Improving a nanobody against a bacterial substrate-binding protein

The target is a Bacillota protein annotated as a branched-chain amino acid ABC transporter substrate-binding protein, possibly one domain of it. Its site is largely helical, with hydrophobic side chains beside acidic ones.

Target sequence: MSIIETNKIDAMGISKDEEGLILMLADHLDWKNEPEHLTLLQDKINAYLGFIESNQHSDTYPNIVFEYYVIDVRFKYKATENCLKFFEAINTQLREFNIQVVKSED

Starting nanobody: EVQVVESGGGLVQPGGSLRLSCAASGFSPGGSVLVIGWYRQAPGNQHERVAIIFSGGTANYPDSVKGRFTISRDNAKNTGYLQMNSLKSEDTAVYYCAALVKDRGPSAYWGQGTQVTVSS

Backbone model:
């Protein structure tokens, strides 16, 4: 297996405009226990922020300085209203630092 | 409680230099500063991002200051610095430091601002 979860990054890639780093986070949990699910999601997002701030992506992209970062959370089960409020609160804190958390429904 | 304090502002002539400091303190044990940013606001304007620097050393600048301003940080002291060279009258503003802190969740903390005046 070439994929290693030591940093808990599921996947990453360069944005279409080539100025941003997209970090993908797969969320396979249902919402039966929403408080626990949101706590786990916060922990994963914090791990992703740690990956960004420590410049660990330079191991893969050594010659690229990114202008912005996107944490793209891909939900198997549609995000609840409380999850959307949680994203809104996080993004209020992150926006001035060129980092955002977005959801994708595939 | 987390505090962010700026220092180093003042009056300087065009072409001059200033160095601003941004000290973050009051973390819970295990808390850390993920990002330090500098922003400025002139009267009547919206604030403008001037520089950000991640703990790993990556820095970003808008075109308006690129090549003239340099952001750096000392992770051991949780302190950021903004070296401002070749200052112009257009750089006159209150400069604010912001720190993105990891504790229970990411939270942004802002200083109260330091005035930079570039005048003949």
């Amino acid at each position: 297996m070439s994929i290693i979860e030591t940093n808990k990054i599921d996947a990453m890639g360069i944005s279409k405009d080539e100025e941003g780093l997209i970090l993908m986070l797969a969320d396979h949990l249902d919402w039966k226990n929403e408080p626990e699910h949101l706590t786990l999601l916060q922990d994963k997002i914090n791990a992703y922020l740690g990956f960004i701030e420590s410049n660990q992506h330079s191991d893969t992209y050594p010659n690229i300085v990114f202008e912005y970062y996107v944490i793209d959370v891909r939900f198997k089960y549609k995000a609840t209203e409380n999850c959307l409020k949680f994203f809104e609160a996080i993004n209020t804190q992150l926006r001035e630092f060129n980092i955002q958390v977005v959801k994708s429904e595939d | 409680e987390v505090q962010v304090v700026e220092s180093g502002g003042g009056l300087v002539q065009p072409g001059g230099s200033l160095r601003l400091s941004c000290a973050a303190s009051g973390f819970s044990p295990g808390g850390s500063v993920l990002v330090i940013g500098w922003y400025r606001q002139a009267p009547g304007n919206q604030h403008e991002r001037v520089a950000i620097i991640f703990s790993g050393g990556t820095a970003n600048y808008p075109d308006s200051v690129k090549g003239r301003f340099t952001i750096s940080r000392d992770n051991a002291k949780n302190t950021g610095y903004l070296q401002m060279n070749s200052l112009k009258s257009e750089d006159t503003a209150v400069y604010y430091c912001a720190a993105l802190v990891k504790d229970r969740g990411p939270s942004a903390y802002w200083g109260q601002g330091t005035q930079v005046t570039v005048s003949s």

Residues are numbered sequentially along each chain, not by an antibody scheme. Initially, the binder's CDR1 and CDR2 meet target Glu53, all three CDRs touch target Phe97, and the framework holds target Glu96. Every structure and binding outcome here is computed rather than measured. Each step changes the current lead, the best binder so far.

1. Problem: Do Leu34Arg and Lys102Arg leave binding unchanged? Solution: No, predicted binding goes up, and both carry forward. In CDR1, Leu34 rests against target Leu49 and Glu53; Arg34 gives up the leucine but forms a salt bridge with the glutamate. In CDR3, Lys102 grazes target Asn46, while Arg102 finds no steady partner. The new charge pair is the likelier cause, though neither change is tested alone.

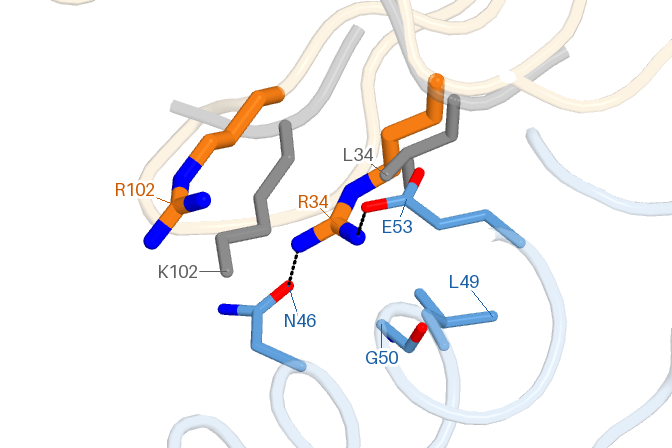
Leu34Arg and Lys102Arg near target Asn46, Leu49 and Glu53, with old side chains gray, new ones orange and target residues blue. Here and below, any dashes link polar atoms that lie close in one sampled model; the text goes by what most predictions agree on, which may be fewer bonds.

2. Problem: What is your call on Gly56His: keep, cut or indifferent? Solution: Cut; modelled binding worsens. This CDR2 glycine makes a backbone-to-backbone hydrogen bond with target Glu53. Histidine trades it for contact with target Ser54 and Asn55, suggesting that the bond needs glycine's flexibility.

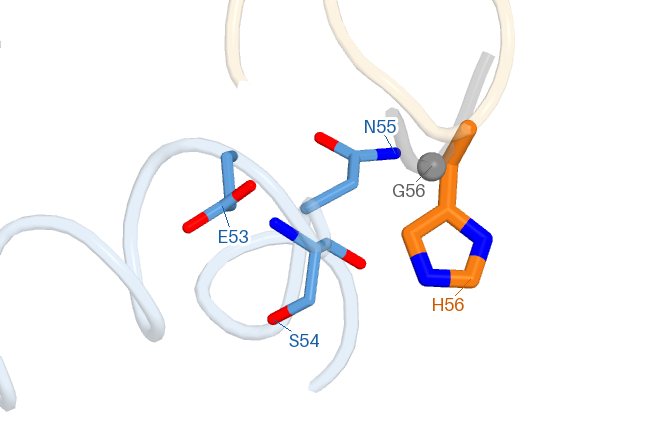
Gly56His beside target Glu53, Ser54 and Asn55.

3. Problem: True or false: Gly37Trp with Pro106Gln weakens binding. Solution: True, predicted binding is far weaker. In the current lead, CDR1's Gly37 brushes target Phe97, and CDR3's Pro106 sits against target Leu49, Ile90 and Leu94. The variant cannot be placed reliably; tryptophan may crowd the interface, and polar glutamine may suit that greasy patch poorly.

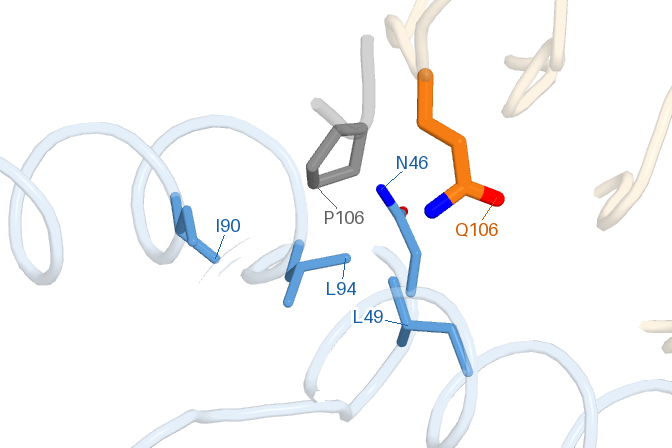
Pro106Gln overlaid on the earlier pose, near target Leu49, Ile90 and Leu94.

4. Problem: Should you prioritize Gly37Asn with Ala108Gln? Solution: No, expected binding falls sharply. Binder Gly37 and CDR3's Ala108 both lie by target Phe97, and the alanine's backbone hydrogen-bonds to target Gln93. No dependable pose emerges, perhaps because larger polar groups fit badly around the ring.

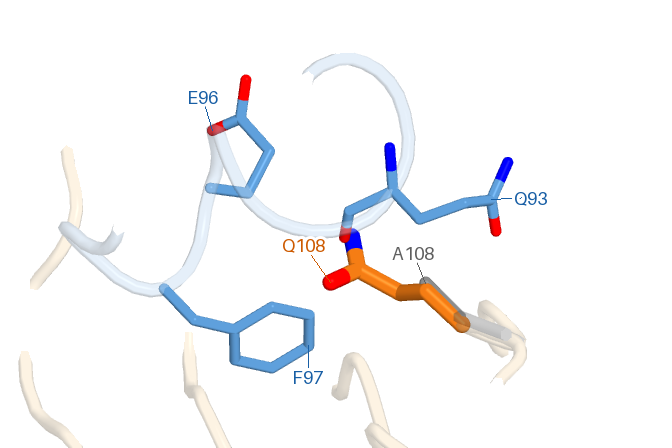
Ala108Gln overlaid on the earlier pose, near target Gln93, Glu96 and Phe97.

5. Problem: How does Arg34Trp stack up against the current lead? Solution: Behind it in predicted binding. Tryptophan covers target Leu49 and hydrogen-bonds to target Glu53, but cannot keep arginine's salt bridge. Charge seems worth more here than hydrophobic surface.

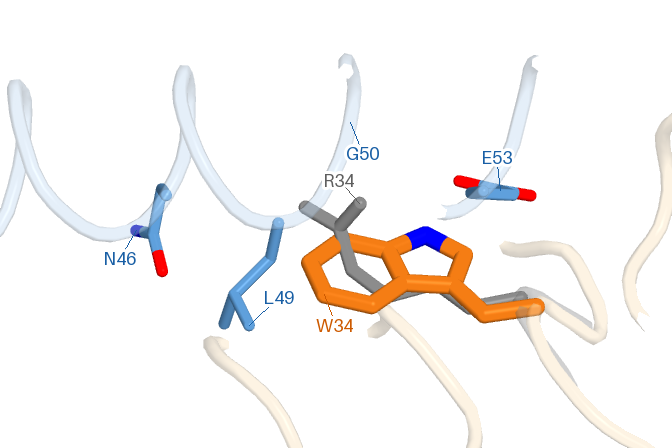
Arg34Trp beside target Leu49 and Glu53.

6. Problem: Is Ile52Val with Ser107Lys neutral for binding? Solution: No, it is predicted to be detrimental. CDR2's Ile52 reaches target Phe97, which the shorter valine does not. At CDR3 position 107, serine and lysine both merely skim target Gln93, so lost hydrophobic contact is a plausible cause.

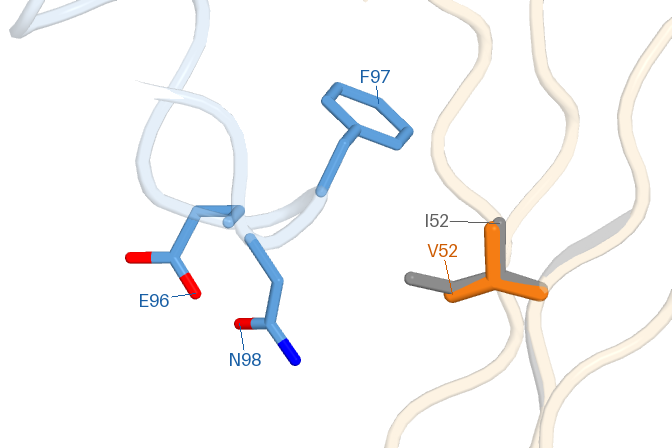
Ile52Val near target Glu96, Phe97 and Asn98.

7. Problem: Do Phe54Tyr and Arg104Thr leave binding unchanged? Solution: Yes, computed binding is about the same, and the current lead stays. In CDR2, tyrosine keeps the ring contacts with target Ile52, Glu53 and Tyr69, adding a hydrogen bond to the target's Phe97 backbone. In CDR3, threonine loses a backbone bond to target Asn46 and most contact with target Gln42. The effects may cancel, or both be small.

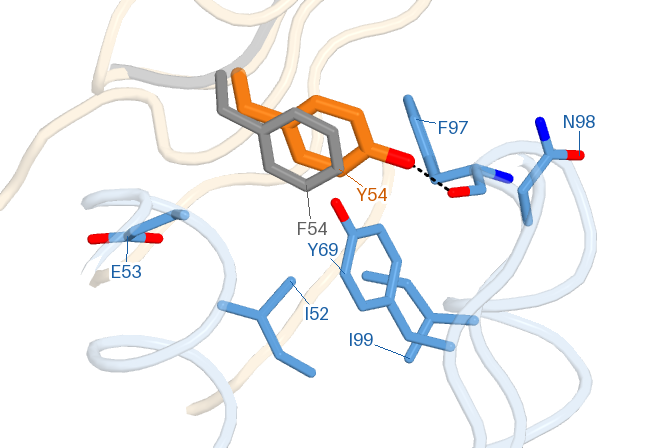
Phe54Tyr among target Ile52, Glu53, Tyr69 and Phe97.

8. Problem: Keep, cut or indifferent: Arg34Trp with Thr58Asn? Solution: Cut; predicted binding worsens. CDR2 position 58 moves its hydrogen bond from target Asn55 to target Tyr69. Tryptophan again removes the salt bridge to target Glu53, which step 5 suggests could suffice to explain the decline.

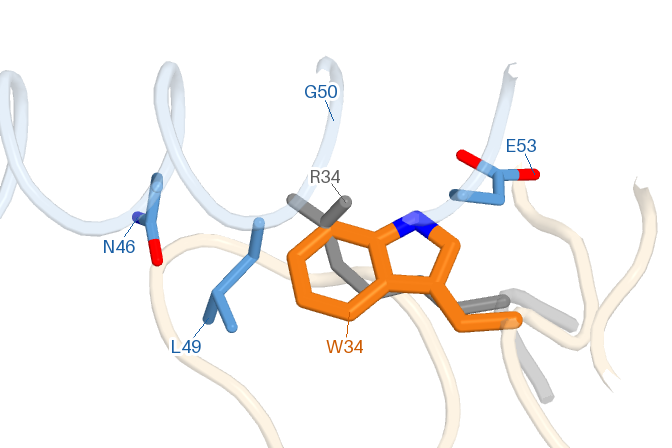
Arg34Trp near target Asn46, Leu49 and Glu53.

9. Problem: True or false: Ser55Gly with Leu100Phe makes a weaker binder. Solution: True, far weaker in the prediction, with no trustworthy pose. CDR2's Ser55 only grazes target Glu53, whereas CDR3's Leu100 nestles against target Leu94 and Phe97. A rigid ring may not fit there, though glycine could also loosen CDR2.

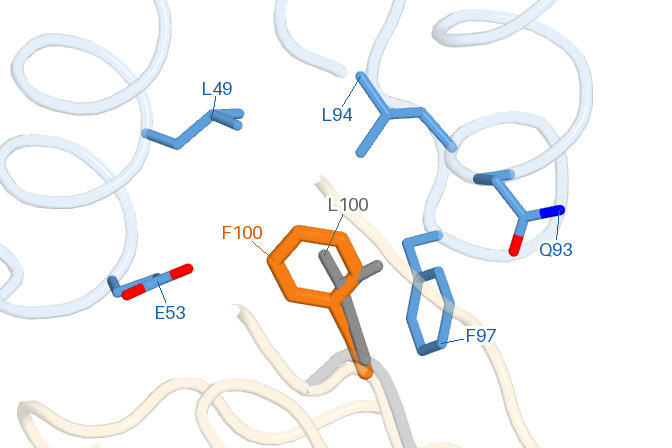
Leu100Phe near target Leu94 and Phe97.

10. Problem: Do Val35Glu and Ser107Gly deserve priority? Solution: No, modelled binding drops steeply, and the binder's placement becomes uncertain. CDR1's Val35 leans on target Phe97, while binder Ser107 hardly meets target Gln93. Burying a negative charge against the aromatic ring is the likely cost.

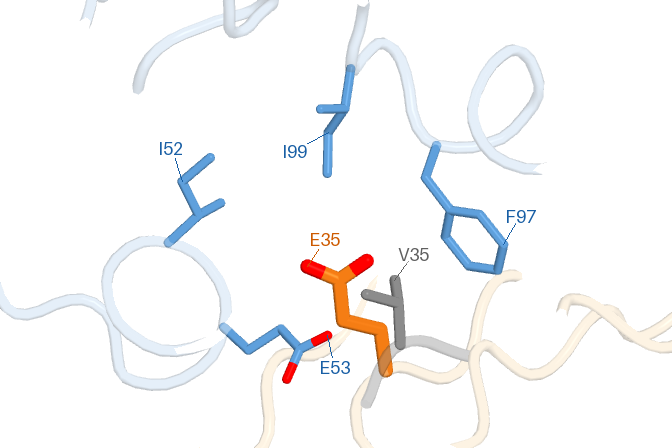
Val35Glu near target Ile52, Glu53 and Phe97.

11. Problem: Where does Thr58Asp with Ser107Gly stand against the current lead? Solution: Behind it in computed binding. Aspartate keeps the hydrogen bond to target Asn55 and reaches target Val65; glycine gains a backbone bond to target Gln93. Binder Pro106 loses target Leu49, but the contacts do not clearly explain the decline.

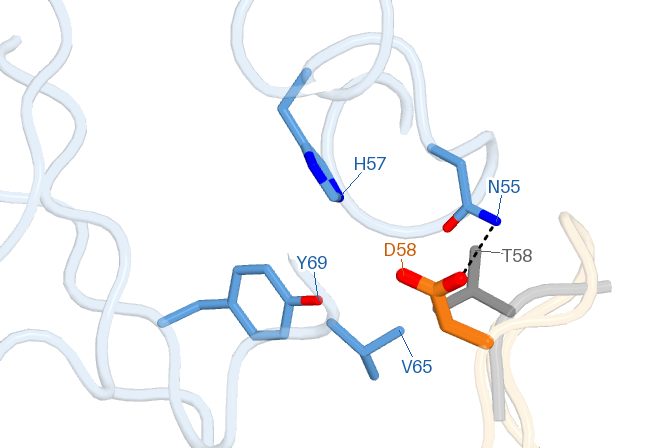
Thr58Asp beside target Asn55 and Val65.

12. Problem: Is Leu100Gly a neutral change? Solution: No, it severely harms predicted binding. Glycine removes the side chain that meets target Leu94 and Phe97, and no reliable pose remains. With step 9, this suggests a need for a hydrophobic group of about leucine's size.

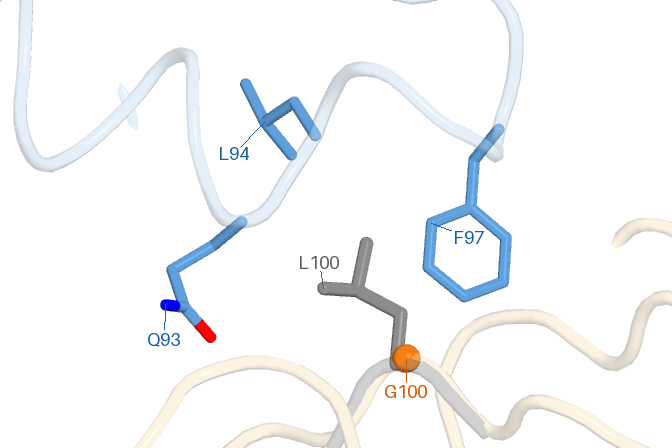
Leu100Gly overlaid on the earlier pose, near target Gln93, Leu94 and Phe97.

13. Problem: Do Arg104Thr and Ala108His leave binding unchanged? Solution: No, expected binding goes down. Histidine retains alanine's contacts and adds hydrogen bonds to target Gln93. Position 104 shifts its backbone bond from target Asn46 to target Gln42 and loses its packing there. The cause is unclear, but extra hydrogen bonds need not repay the cost of displacing water.

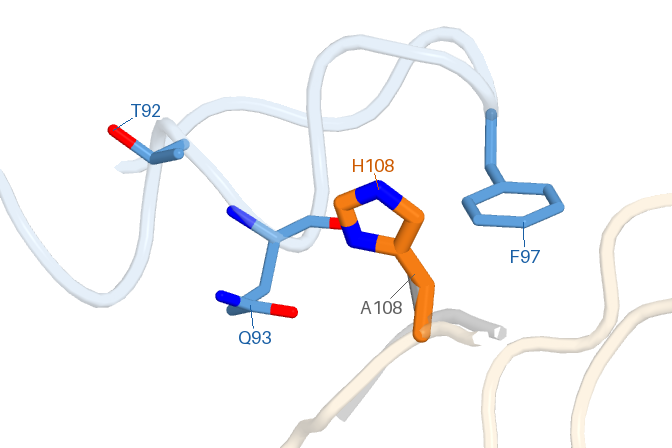
Ala108His beside target Thr92, Gln93 and Phe97.

14. Problem: What is your call on Thr58Gln with Ser107Thr? Solution: Keep; predicted binding improves, and both join the current lead. Gln58 lies against target Asn55 instead of hydrogen-bonding to it, and Thr107, like serine, only brushes target Gln93. Binder Arg34 also gains contact with target Leu49. Better packing may contribute, but neither change can be credited alone.

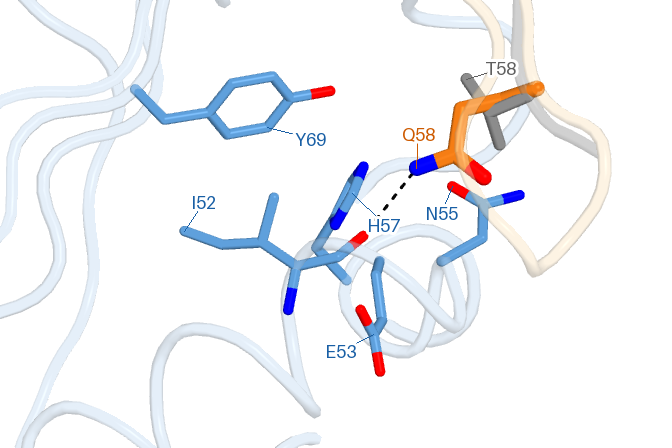
Thr58Gln near target Asn55, His57 and Tyr69.

15. Problem: True or false: Ser55Arg with Gln58Asn weakens binding. Solution: True, as modelled. Arg55 turns a glancing contact with target Glu53 into packing and a backbone bond, without a salt bridge, while Asn58 still meets target Asn55. These contacts leave the loss unexplained.

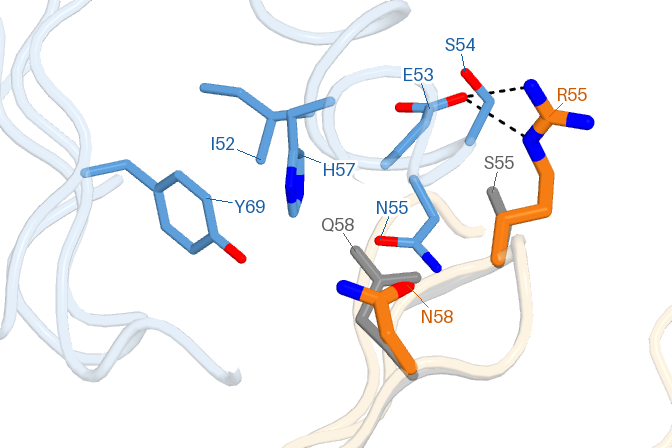
Ser55Arg and Gln58Asn near target Glu53, Ser54 and Asn55.

16. Problem: Should you prioritize Gly37Tyr with Gly105Ile? Solution: No, predicted binding plunges, leaving no credible pose. Binder Gly37 skims target Phe97, and CDR3's Gly105 skims target Gln42. Every variant replacing Gly37 fares this badly, suggesting too little room, although each carries a second change.

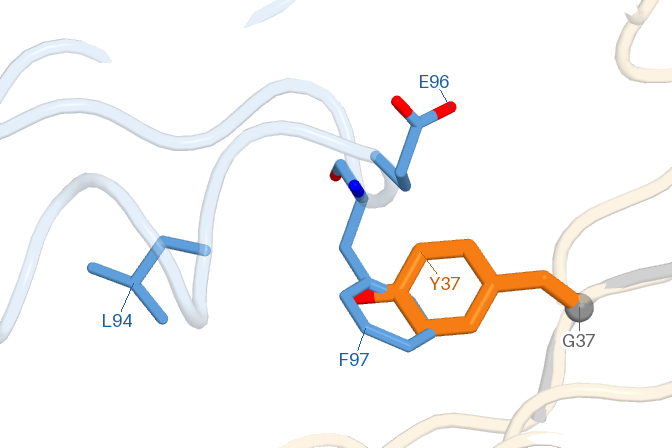
Gly37Tyr overlaid on the earlier pose, near target Leu94, Glu96 and Phe97.

17. Problem: How does Gly105Phe stack up against the current lead? Solution: Far ahead in predicted binding, and it is kept. Where glycine scarcely reaches target Gln42, phenylalanine lies across target Phe86, Ala89, Ile90 and Gln93. Covering this mostly hydrophobic helical patch apparently outweighs the packing lost by binder Pro106 on target Leu94 and binder Ala108 on target Gln93.

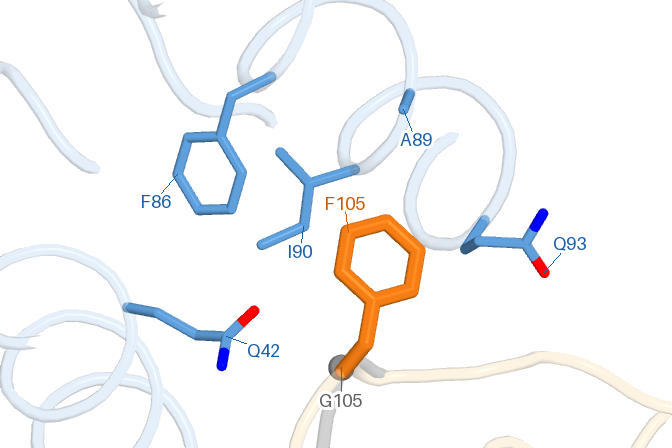
Gly105Phe beside target Phe86, Ala89, Ile90 and Gln93.

The best design comes from step 17. It carries Leu34Arg, Thr58Gln, Lys102Arg, Gly105Phe and Ser107Thr, and is predicted to bind far better than the start.

Final sequence: EVQVVESGGGLVQPGGSLRLSCAASGFSPGGSVRVIGWYRQAPGNQHERVAIIFSGGQANYPDSVKGRFTISRDNAKNTGYLQMNSLKSEDTAVYYCAALVRDRFPTAYWGQGTQVTVSS

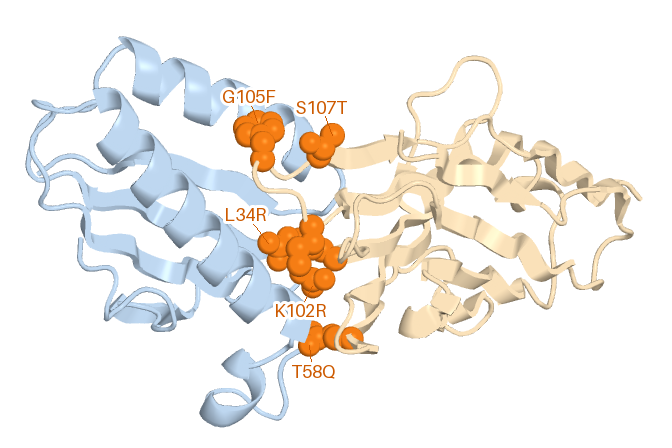
The final complex, with the target pale blue, the binder pale orange and side chains that differ from the start as orange spheres.

The predictions favor a binder that covers the target's hydrophobic surface with well-fitted side chains. The clearest cases are Phe105 on the patch around target Phe86 and Ile90, and Leu100 against target Leu94 and Phe97. Paired changes also support keeping binder Val35, Ile52, Pro106 and Ala108.

Around target Glu53, they favor positive charge at binder position 34, joined in the final model by a salt bridge from Arg102, and a backbone bond from Gly56. Nearby, the binder's aromatic ring at 54 meets target Tyr69 and its Gln58 meets target Asn55, while framework Tyr39, His47 and Trp110 hold target Glu96 and remain untested.

The predictions argue against replacing binder Gly37 or Gly56, resizing Leu100, burying charge against target Phe97, or accepting a change simply because it adds hydrogen bonds.